# Editing a nanobody's interface with a haloacid dehalogenase

The target was a haloacid dehalogenase from Micrococcales.

Target sequence: MPSRSGRRRTRSPPPPGTVACPTRSACSPGAADVHLLLDLDNTLVDRERAFARWAEGLVAQVGGGPADLAWLLSADADGLTPRRELATRIAERLLPRAAPDHLEQRLLMEHVEHVTCDPTVLAHLRRLRGQGARLTVLTNGTGPQQRAKLERTGLAVLLDAVVISEEVGASKPDPAIFAAALAQAPSDPDTWMIGDHPEADIRGGAAAGLRTGWVSRGRPWPYAEPPTLQAPTLGALLDLLPPSGHSPAR

Starting nanobody, numbered sequentially along the chain: QVQLQESGGGLVQPGGSLRLSCAASGFTFSLYAMSWVRQAPGEGREWVSYISYDGTRTYYADSVKGRFTIARDNVKNTLYLLMDSLKSDDTAVYYCARMSSDGDHYLSVEAVDVWGQGTQVTVSS

The two are predicted to dock like this:
């Protein structure tokens, strides 16, 4: 598993091919000071597909068929099934001689090799950053897993801060992790929580007083209180946000 | 086989110091957050301190803050607890604990998934 190099600084460098901003005051263009708290899994990166690719490999390795793959994808439940519980179930069904602790360690890290970020999402983030938006990842997970995803996808260099539940000692929707993320901004900006999980991201963000953007991924909203905005994809959701600092002239 | 083996306990006078060590084996140590937990005679287990997988984040129970220091060496797969200014209230069995990767509430005994055998610390005059 890739180790963290310790090269990360408090602020991300600008993307290739753009002019670096030497001070924050000089790059803050307008009236709106926007801070985006962005979920990682199934928001910035396609964890669902990454896990499916890993699961296909595992099922093929054990000589399993389509029913085993469908079962495994369902049992993972978009990563919500505790990894030790899933490891036990995998051992029982597919790998009766495997130690569950070994499978748990595989489940924590191996799908990261399949994680990608859509280049159009990267382009959106570069644009928003150039417009003066502050970008913070706010994610539930372990430090090694989530930081490996950020490094592999090139997201780390676009972010002003990374807030991970294991590192904070609290998970979304707990108010404590939102407070930690809000402390990353130097002022009281217009702050959004954007993510795919209705409870952890959206209800958690709303309870913290934030505006909310739900990435539906084609699912219906399950609660009475709607998010501030919703869209099927992150790109579409980002297009619904007002431009940082300006109303569009066109 | 996952194992956590504590050492360094013993008898110490109030105001004294001890260093506890915990040797980890059978798993990739650098993937897991770790804690120290203690159990005083006749009491339940009390979470004492927590350290993130890479050692960059540490947390302490209020009862030990400023007196105890948690550290880890990911090359030697070893967890440490440096205990200074010890009091009679610190008398307990101290456990090295591997924290679950799936847990909420990382700063609690409920999040422990592997326990060490424990080492006795006795603070008495």
């Amino acid at each position: 598993m890739p180790s963290r190099s310790g090269r990360r600084r408090t602020r991300s460098p600008p993307p290739p091919g753009t002019v670096a901003c030497p001070t924050r005051s000089a790059c803050s263009p307008g009236a709106a000071d926007v801070h985006l708290l962005l979920d990682l899994d199934n928001t910035l990166v396609d964890r669902e597909r990454a896990f499916a690719r890993w699961a296909e490999g595992l099922v093929a390795q054990v000589g399993g068929g389509p029913a085993d793959l469908a079962w495994l994808l369902s049992a993972d439940a978009d990563g919500l099934t505790p990894r030790r519980e899933l490891a036990t179930r995998i051992a029982e069904r597919l790998l009766p001689r495997a130690a569950p602790d070994h499978l748990e360690q595989r489940l924590l890290m191996e799908h990261v090799e399949h994680v990608t970020c859509d280049p159009t999402v990267l382009a959106h983030l570069r644009r928003l950053r150039g417009q003066g938006a502050r970008l913070t990842v706010l994610t539930n997970g372990t430090g090694p897993q989530q930081r490996a995803k950020l490094e592999r996808t090139g997201l780390a260099v676009l972010l002003d801060a990374v807030v991970i539940s294991e590192e904070v000692g609290a998970s979304k929707p707990d108010p404590a992790i939102f407070a930690a993320a809000l402390a990353q901004a130097p002022s009281d900006p217009d702050t959004w929580m954007i993510g795919d999980h209705p409870e952890a991201d959206i209800r958690g963000g709303a309870a913290a007083g934030l505006r909310t953007g739900w990435v539906s991924r084609g699912r219906p909203w399950p609660y009475a209180e709607p998010p501030t905005l919703q869209a099927p994809t992150l790109g579409a959701l980002l297009d619904l946000l007002p431009p940082s600092g300006h109303s569009p002239a066109r | 086989q996952v194992q956590l083996q504590e050492s360094g306990g013993g008898l110490v006078q109030p105001g004294g110091s001890l260093r506890l060590s915990c040797a980890a084996s059978g798993f990739t140590f650098s993937l897991y957050a770790m804690s120290w937990v203690r159990q005083a005679p006749g009491e339940g287990r009390e979470w004492v301190s927590y350290i993130s997988y890479d050692g960059t984040r540490t947390y302490y129970a209020d009862s030990v803050k400023g007196r105890f220091t948690i550290a880890r060496d990911n090359v030697k797969n070893t967890l440490y607890l440096l205990m200074d200014s010890l009091k009679s209230d610190d008398t307990a069995v101290y456990y090295c604990a591997r924290m679950s990767s799936d847990g909420d509430h990382y700063l609690s005994v409920e999040a422990v998934d592997v326990w060490g055998q424990g080492t006795q610390v006795t603070v008495s005059s």

All structures and binding outcomes here were computed, and none was measured.

## Polar and aromatic contacts across the loops

The first variant combined Thr28→Ser, Tyr50→Asn, Tyr53→Leu and Asp104→Arg, and predicted binding weakened relative to the starting design. Originally, Thr28 in CDR1 hydrogen-bonded to target Gln105. In CDR2, Tyr50 bonded to the backbone of target Glu166 and Tyr53 rested against target Gly143 and Pro144, while Asp104 in CDR3 only grazed target Ser171. The variant could not be placed reliably on the target. Shortening both tyrosines may have cost reach and packing, but no edit could be blamed alone.

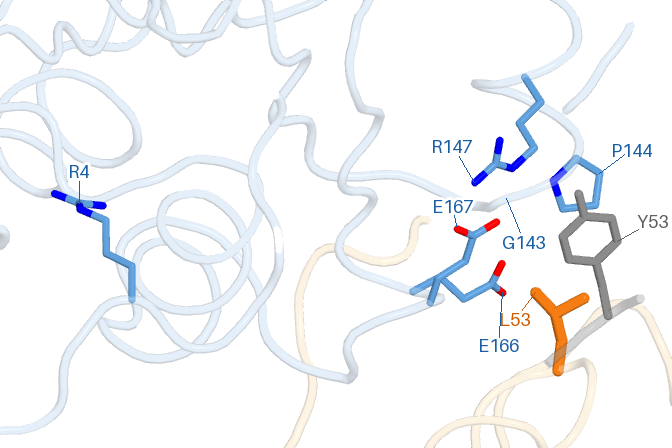
Tyr53→Leu near target Gly143 and Pro144, with the old side chain gray, the new one orange and target residues blue. The close-ups each come from a single predicted structure, whose polar contacts are dashed; only those that persist from model to model count as bonds in the text.

The computed effect of Tyr32→Asn, Tyr53→Asp, Ser101→Arg and Asp104→Glu was unfavorable, so the starting design stayed. Binder Tyr32 had lain against target Gln105, and binder Ser101 had bonded to target Glu104 while touching target Leu108. No dependable pose emerged. Possible causes included losing two aromatic rings and forcing a long arginine into a serine's space.

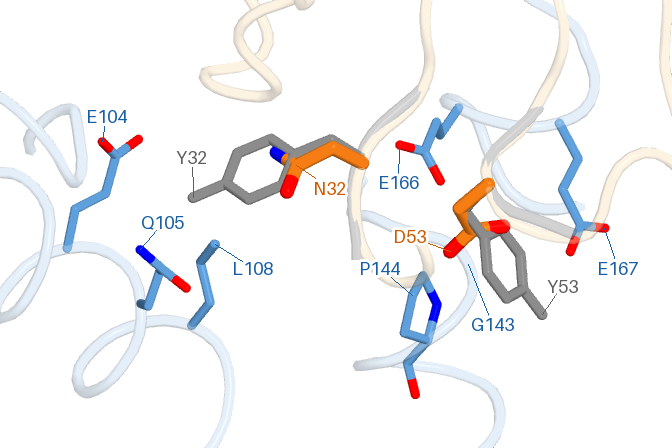
Tyr53→Asp and Tyr32→Asn, laid onto the earlier pose, near target Gln105, Gly143 and Pro144.

## Around the target's Glu104 and Leu108

Tyr59→Phe, Ser101→Pro, His105→Ser and Leu107→Phe were evaluated together, and this binder was predicted to bind far more strongly than the start. It became the best design so far, carrying all four edits forward.

In CDR3, Pro101 gave up serine's hydrogen bond and nestled against target Glu104 and Leu108. Binder Phe107 settled onto target Gly169, which leucine had only brushed; glycine's lack of a side chain can let a ring approach the backbone. Binder Phe59, lacking tyrosine's hydroxyl, lost the bonds to the backbone of target Glu167 and Val168, and binder position 105 made no lasting contact before or after. The pose also shifted: binder Tyr32 gained a hydrogen bond to target Glu104, while binder Ala33 eased away from target Glu166.

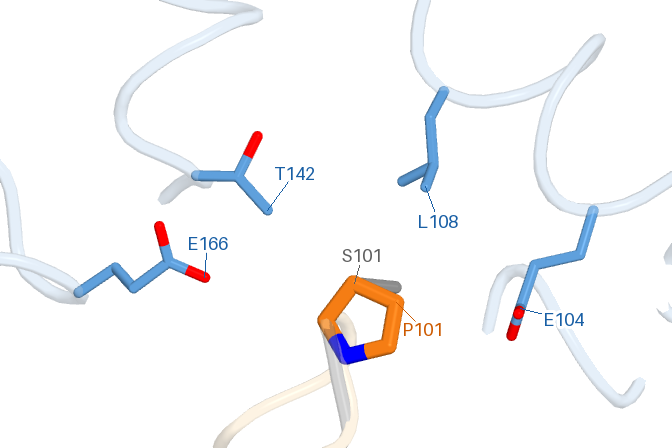
Ser101→Pro beside target Glu104, Leu108, Thr142 and Glu166.

The Pro101→Ser variant was expected to bind far worse than the best design so far. Undoing this edit alone left no reliable pose, so proline mattered in this background, perhaps because its ring both packed against the target helix and stiffened CDR3. The starting design had docked with serine here, suggesting that the need for proline depended on the accompanying edits.

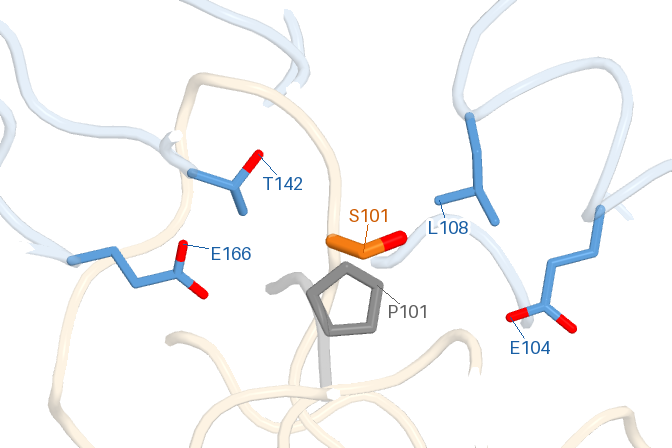
Pro101→Ser beside target Glu104, Leu108, Thr142 and Glu166.

When introduced into the best design so far, Phe27→Asp, Leu31→Val, Tyr50→Phe and Pro101→Leu severely impaired modelled binding. Binder Phe27 had only skimmed the target, but Leu31 had fitted against target Gln105, Met109 and Pro144. The new contacts could not be determined. Losing proline was a plausible cause, as were valine's shorter reach and the removal of the Tyr50 hydroxyl.

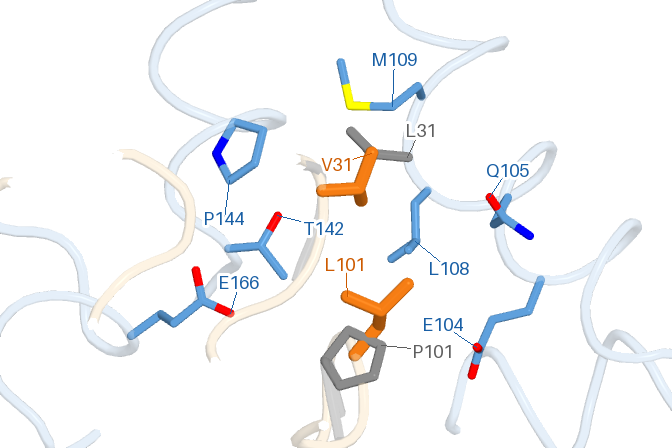
Pro101→Leu and Leu31→Val, laid onto the earlier pose, near target Glu104, Leu108, Met109 and Pro144.

For the variant with Leu31→Val, Ala33→Tyr, Tyr50→Asp and Asp102→Trp, the interface was predicted to bind much worse. Asp102 in CDR3 had touched target Pro82 and Arg83 and bonded to the backbone of target Arg83 and Arg84. With no trustworthy pose, the reasons remained inferences: tryptophan could not mimic a carboxylate, and aspartate at binder position 50 may have been repelled by target Glu166.

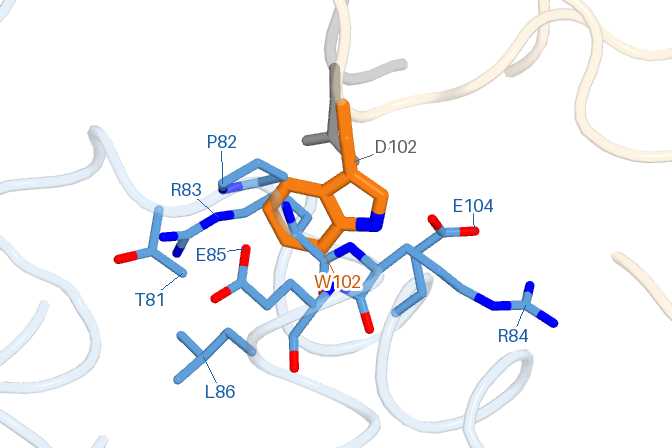
Asp102→Trp, laid onto the earlier pose, near target Pro82, Arg83 and Arg84.

## The target's Ser165–Ser171 stretch and its surroundings

With Tyr106→Glu alone, predicted binding weakened sharply. This CDR3 tyrosine had hydrogen-bonded to target Ser165 and spread across target Ser165, Glu166, Gly169 and Ala170. The variant found no convincing placement. Glutamate probably failed to cover that surface, and it would also have brought negative charge close to target Glu166.

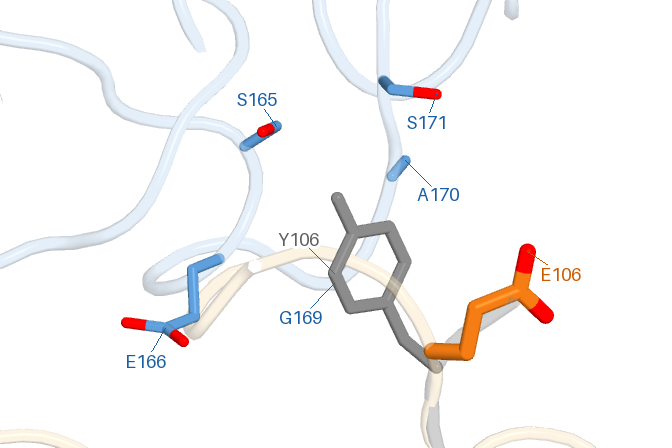
Tyr106→Glu, laid onto the earlier pose, near target Ser165, Glu166, Gly169 and Ala170.

The computed effect of Gly103→Ile was strongly unfavorable. This CDR3 glycine had hardly touched target Ser171, and the variant had no reliable pose, so contacts did not explain the result. The loop may have needed glycine's backbone freedom, or lacked room for a branched side chain.

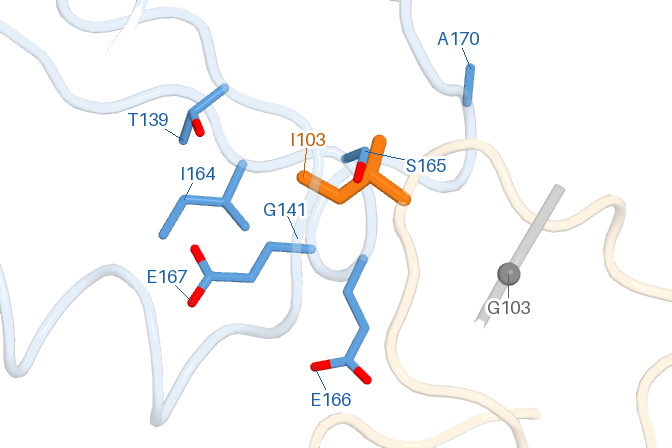
Gly103→Ile, laid onto the earlier pose, near target Thr139, Gly141, Ser165 and Glu166.

Evaluated next were Tyr32→Gln, Ala33→Val, Arg57→Asn and Tyr106→Lys, giving a binder expected to bind far more weakly than the best design so far. The edits removed the ring beside target Gln105, the CDR2 arginine that formed a salt bridge with target Glu167, and the ring over target Gly169. No clear pose resulted. Losing binder Tyr106 might have sufficed, though lysine was not tested alone.

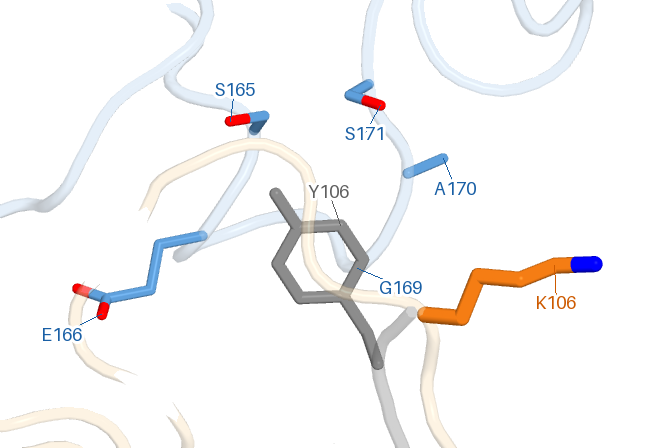
Tyr106→Lys, laid onto the earlier pose, near target Ser165, Glu166, Gly169 and Ala170.

The variant with Thr28→Tyr, Tyr32→Asn, Tyr53→Asn and Phe107→Gly was predicted to bind far worse, and its placement was uncertain. Binder Thr28 and Tyr32 had bonded to target Gln105 and Glu104, respectively, while binder Tyr53 and Phe107 had covered target Gly143, Pro144 and Gly169. Stripping rings from several patches at once probably cost too much packing.

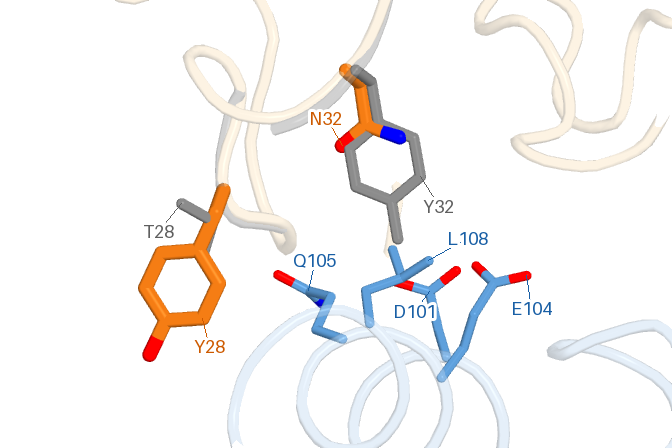
Thr28→Tyr and Tyr32→Asn, laid onto the earlier pose, near target Asp101, Glu104, Gln105 and Leu108.

## The CDR3 rim

Introduced alone, Asp104→Lys improved predicted binding and was carried forward into the best design so far. The binder's aspartate had made no steady contact, and lysine only brushed target Pro82. Nearby, binder Asp102 lost its packing on target Arg83 and its bonds to the target backbone, so direct contacts did not account for the gain. Reversing the charge may have suited a target face bearing Asp101, Glu104, Glu166 and Glu167. Arginine at this position had appeared in a poorer variant, but with other edits that could have masked a benefit.

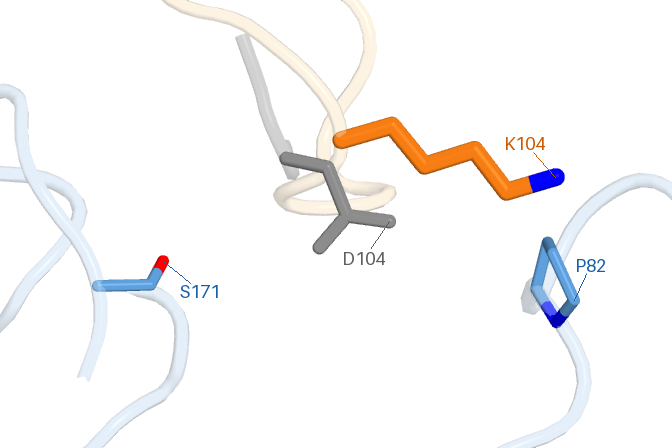
Asp104→Lys near target Pro82 and Ser171.

## Packing in CDR1 and CDR3

For the Leu31→Phe variant, the modelled interface bound worse than that of the best design so far. Phenylalanine still met target Gln105 and Met109 but lost leucine's contact with target Pro144. Leucine's branched shape apparently bridged the two target helices better than a larger, flat ring.

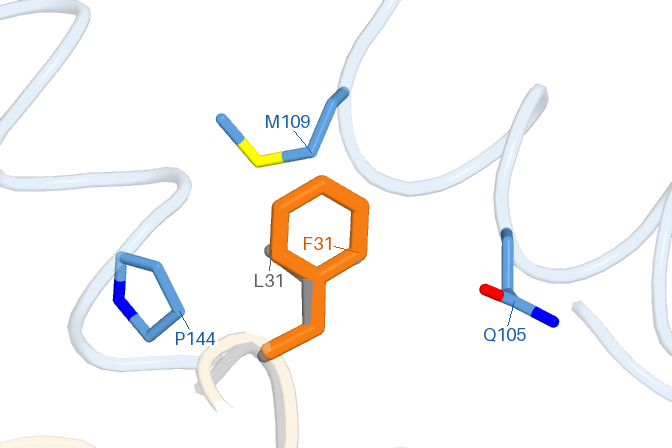
Leu31→Phe among target Gln105, Met109 and Pro144.

With Tyr106→Ser, predicted binding weakened greatly. The tyrosine had bonded to target Ser165 and Ser171 while lying along the stretch between them, and the variant could not be positioned with confidence. Serine kept a hydroxyl and added no charge, suggesting that the ring's area and reach were what both it and glutamate lacked.

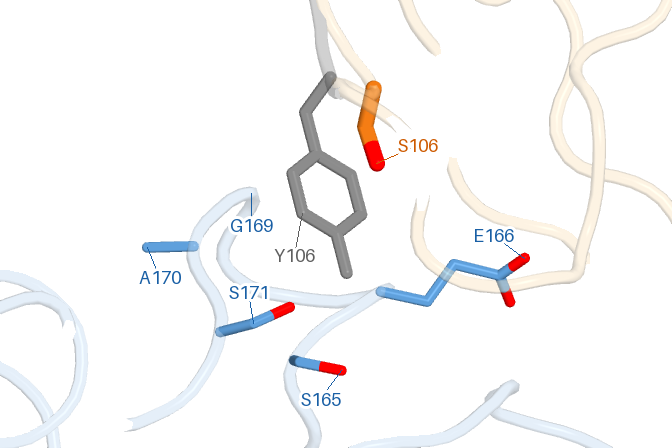
Tyr106→Ser, laid onto the earlier pose, near target Ser165, Glu166, Gly169 and Ser171.

The computed effect of Gly26→Ala, Leu31→Ile, Tyr50→Ser and Arg98→Lys was highly unfavorable. Binder Gly26 had made no stable contact, whereas Arg98 in CDR3 had formed salt bridges with target Asp101 and Glu104. No dependable pose remained. Lysine may have spanned those acids less well, isoleucine may have fitted poorly against target Met109, and serine was probably too short to reach the backbone of target Glu166.

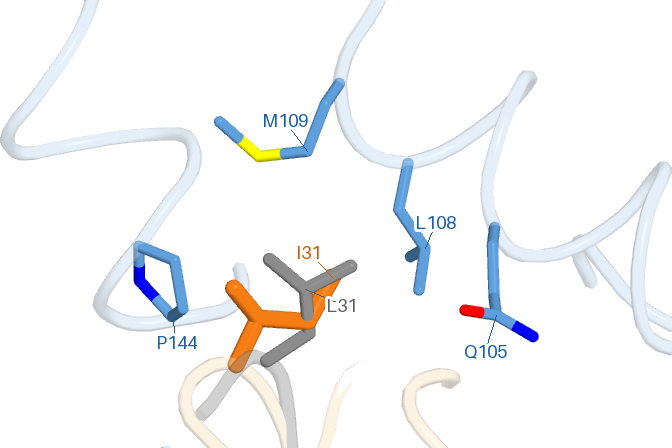
Leu31→Ile, laid onto the earlier pose, near target Gln105, Leu108, Met109 and Pro144.

## The whole interface

The best design overall carried Tyr59→Phe, Ser101→Pro, Asp104→Lys, His105→Ser and Leu107→Phe. Its interface was modelled with confidence, and it was predicted to bind far better than the start.

Final sequence: QVQLQESGGGLVQPGGSLRLSCAASGFTFSLYAMSWVRQAPGEGREWVSYISYDGTRTFYADSVKGRFTIARDNVKNTLYLLMDSLKSDDTAVYYCARMSPDGKSYFSVEAVDVWGQGTQVTVSS

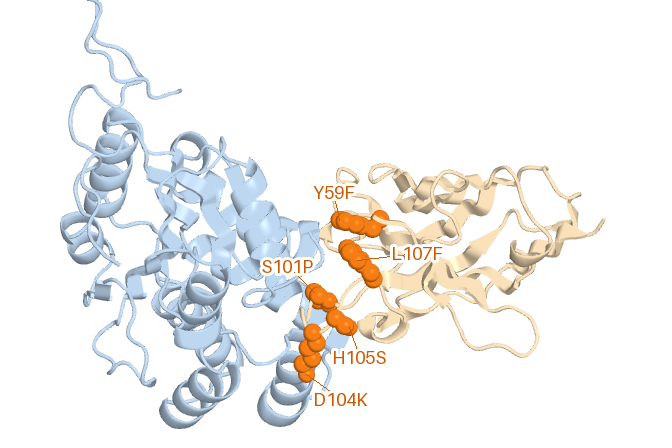
The final complex, with the target pale blue, the binder pale orange and side chains that differ from the start as orange spheres.

The predictions favored a binder that packed closely against both the target's Glu104–Met109 helix and its Ser165–Ser171 stretch. Single edits gave the clearest preferences in the binder: proline at 101 against the helix, tyrosine at 106 along the stretch, leucine at 31 between target Met109 and Pro144, glycine at 103, and lysine over aspartate at 104.

The favored design also used hydrogen bonds from binder Thr28, Tyr32 and Tyr50, aromatic packing from Tyr53, Phe59 and Phe107, and salt bridges from Arg57 and Arg98. These positions were edited only in groups, so their individual worth remained uncertain. The predictions argued against trading interface rings for small or charged side chains, adding bulk at binder positions 31 and 103, and giving up the CDR3 proline.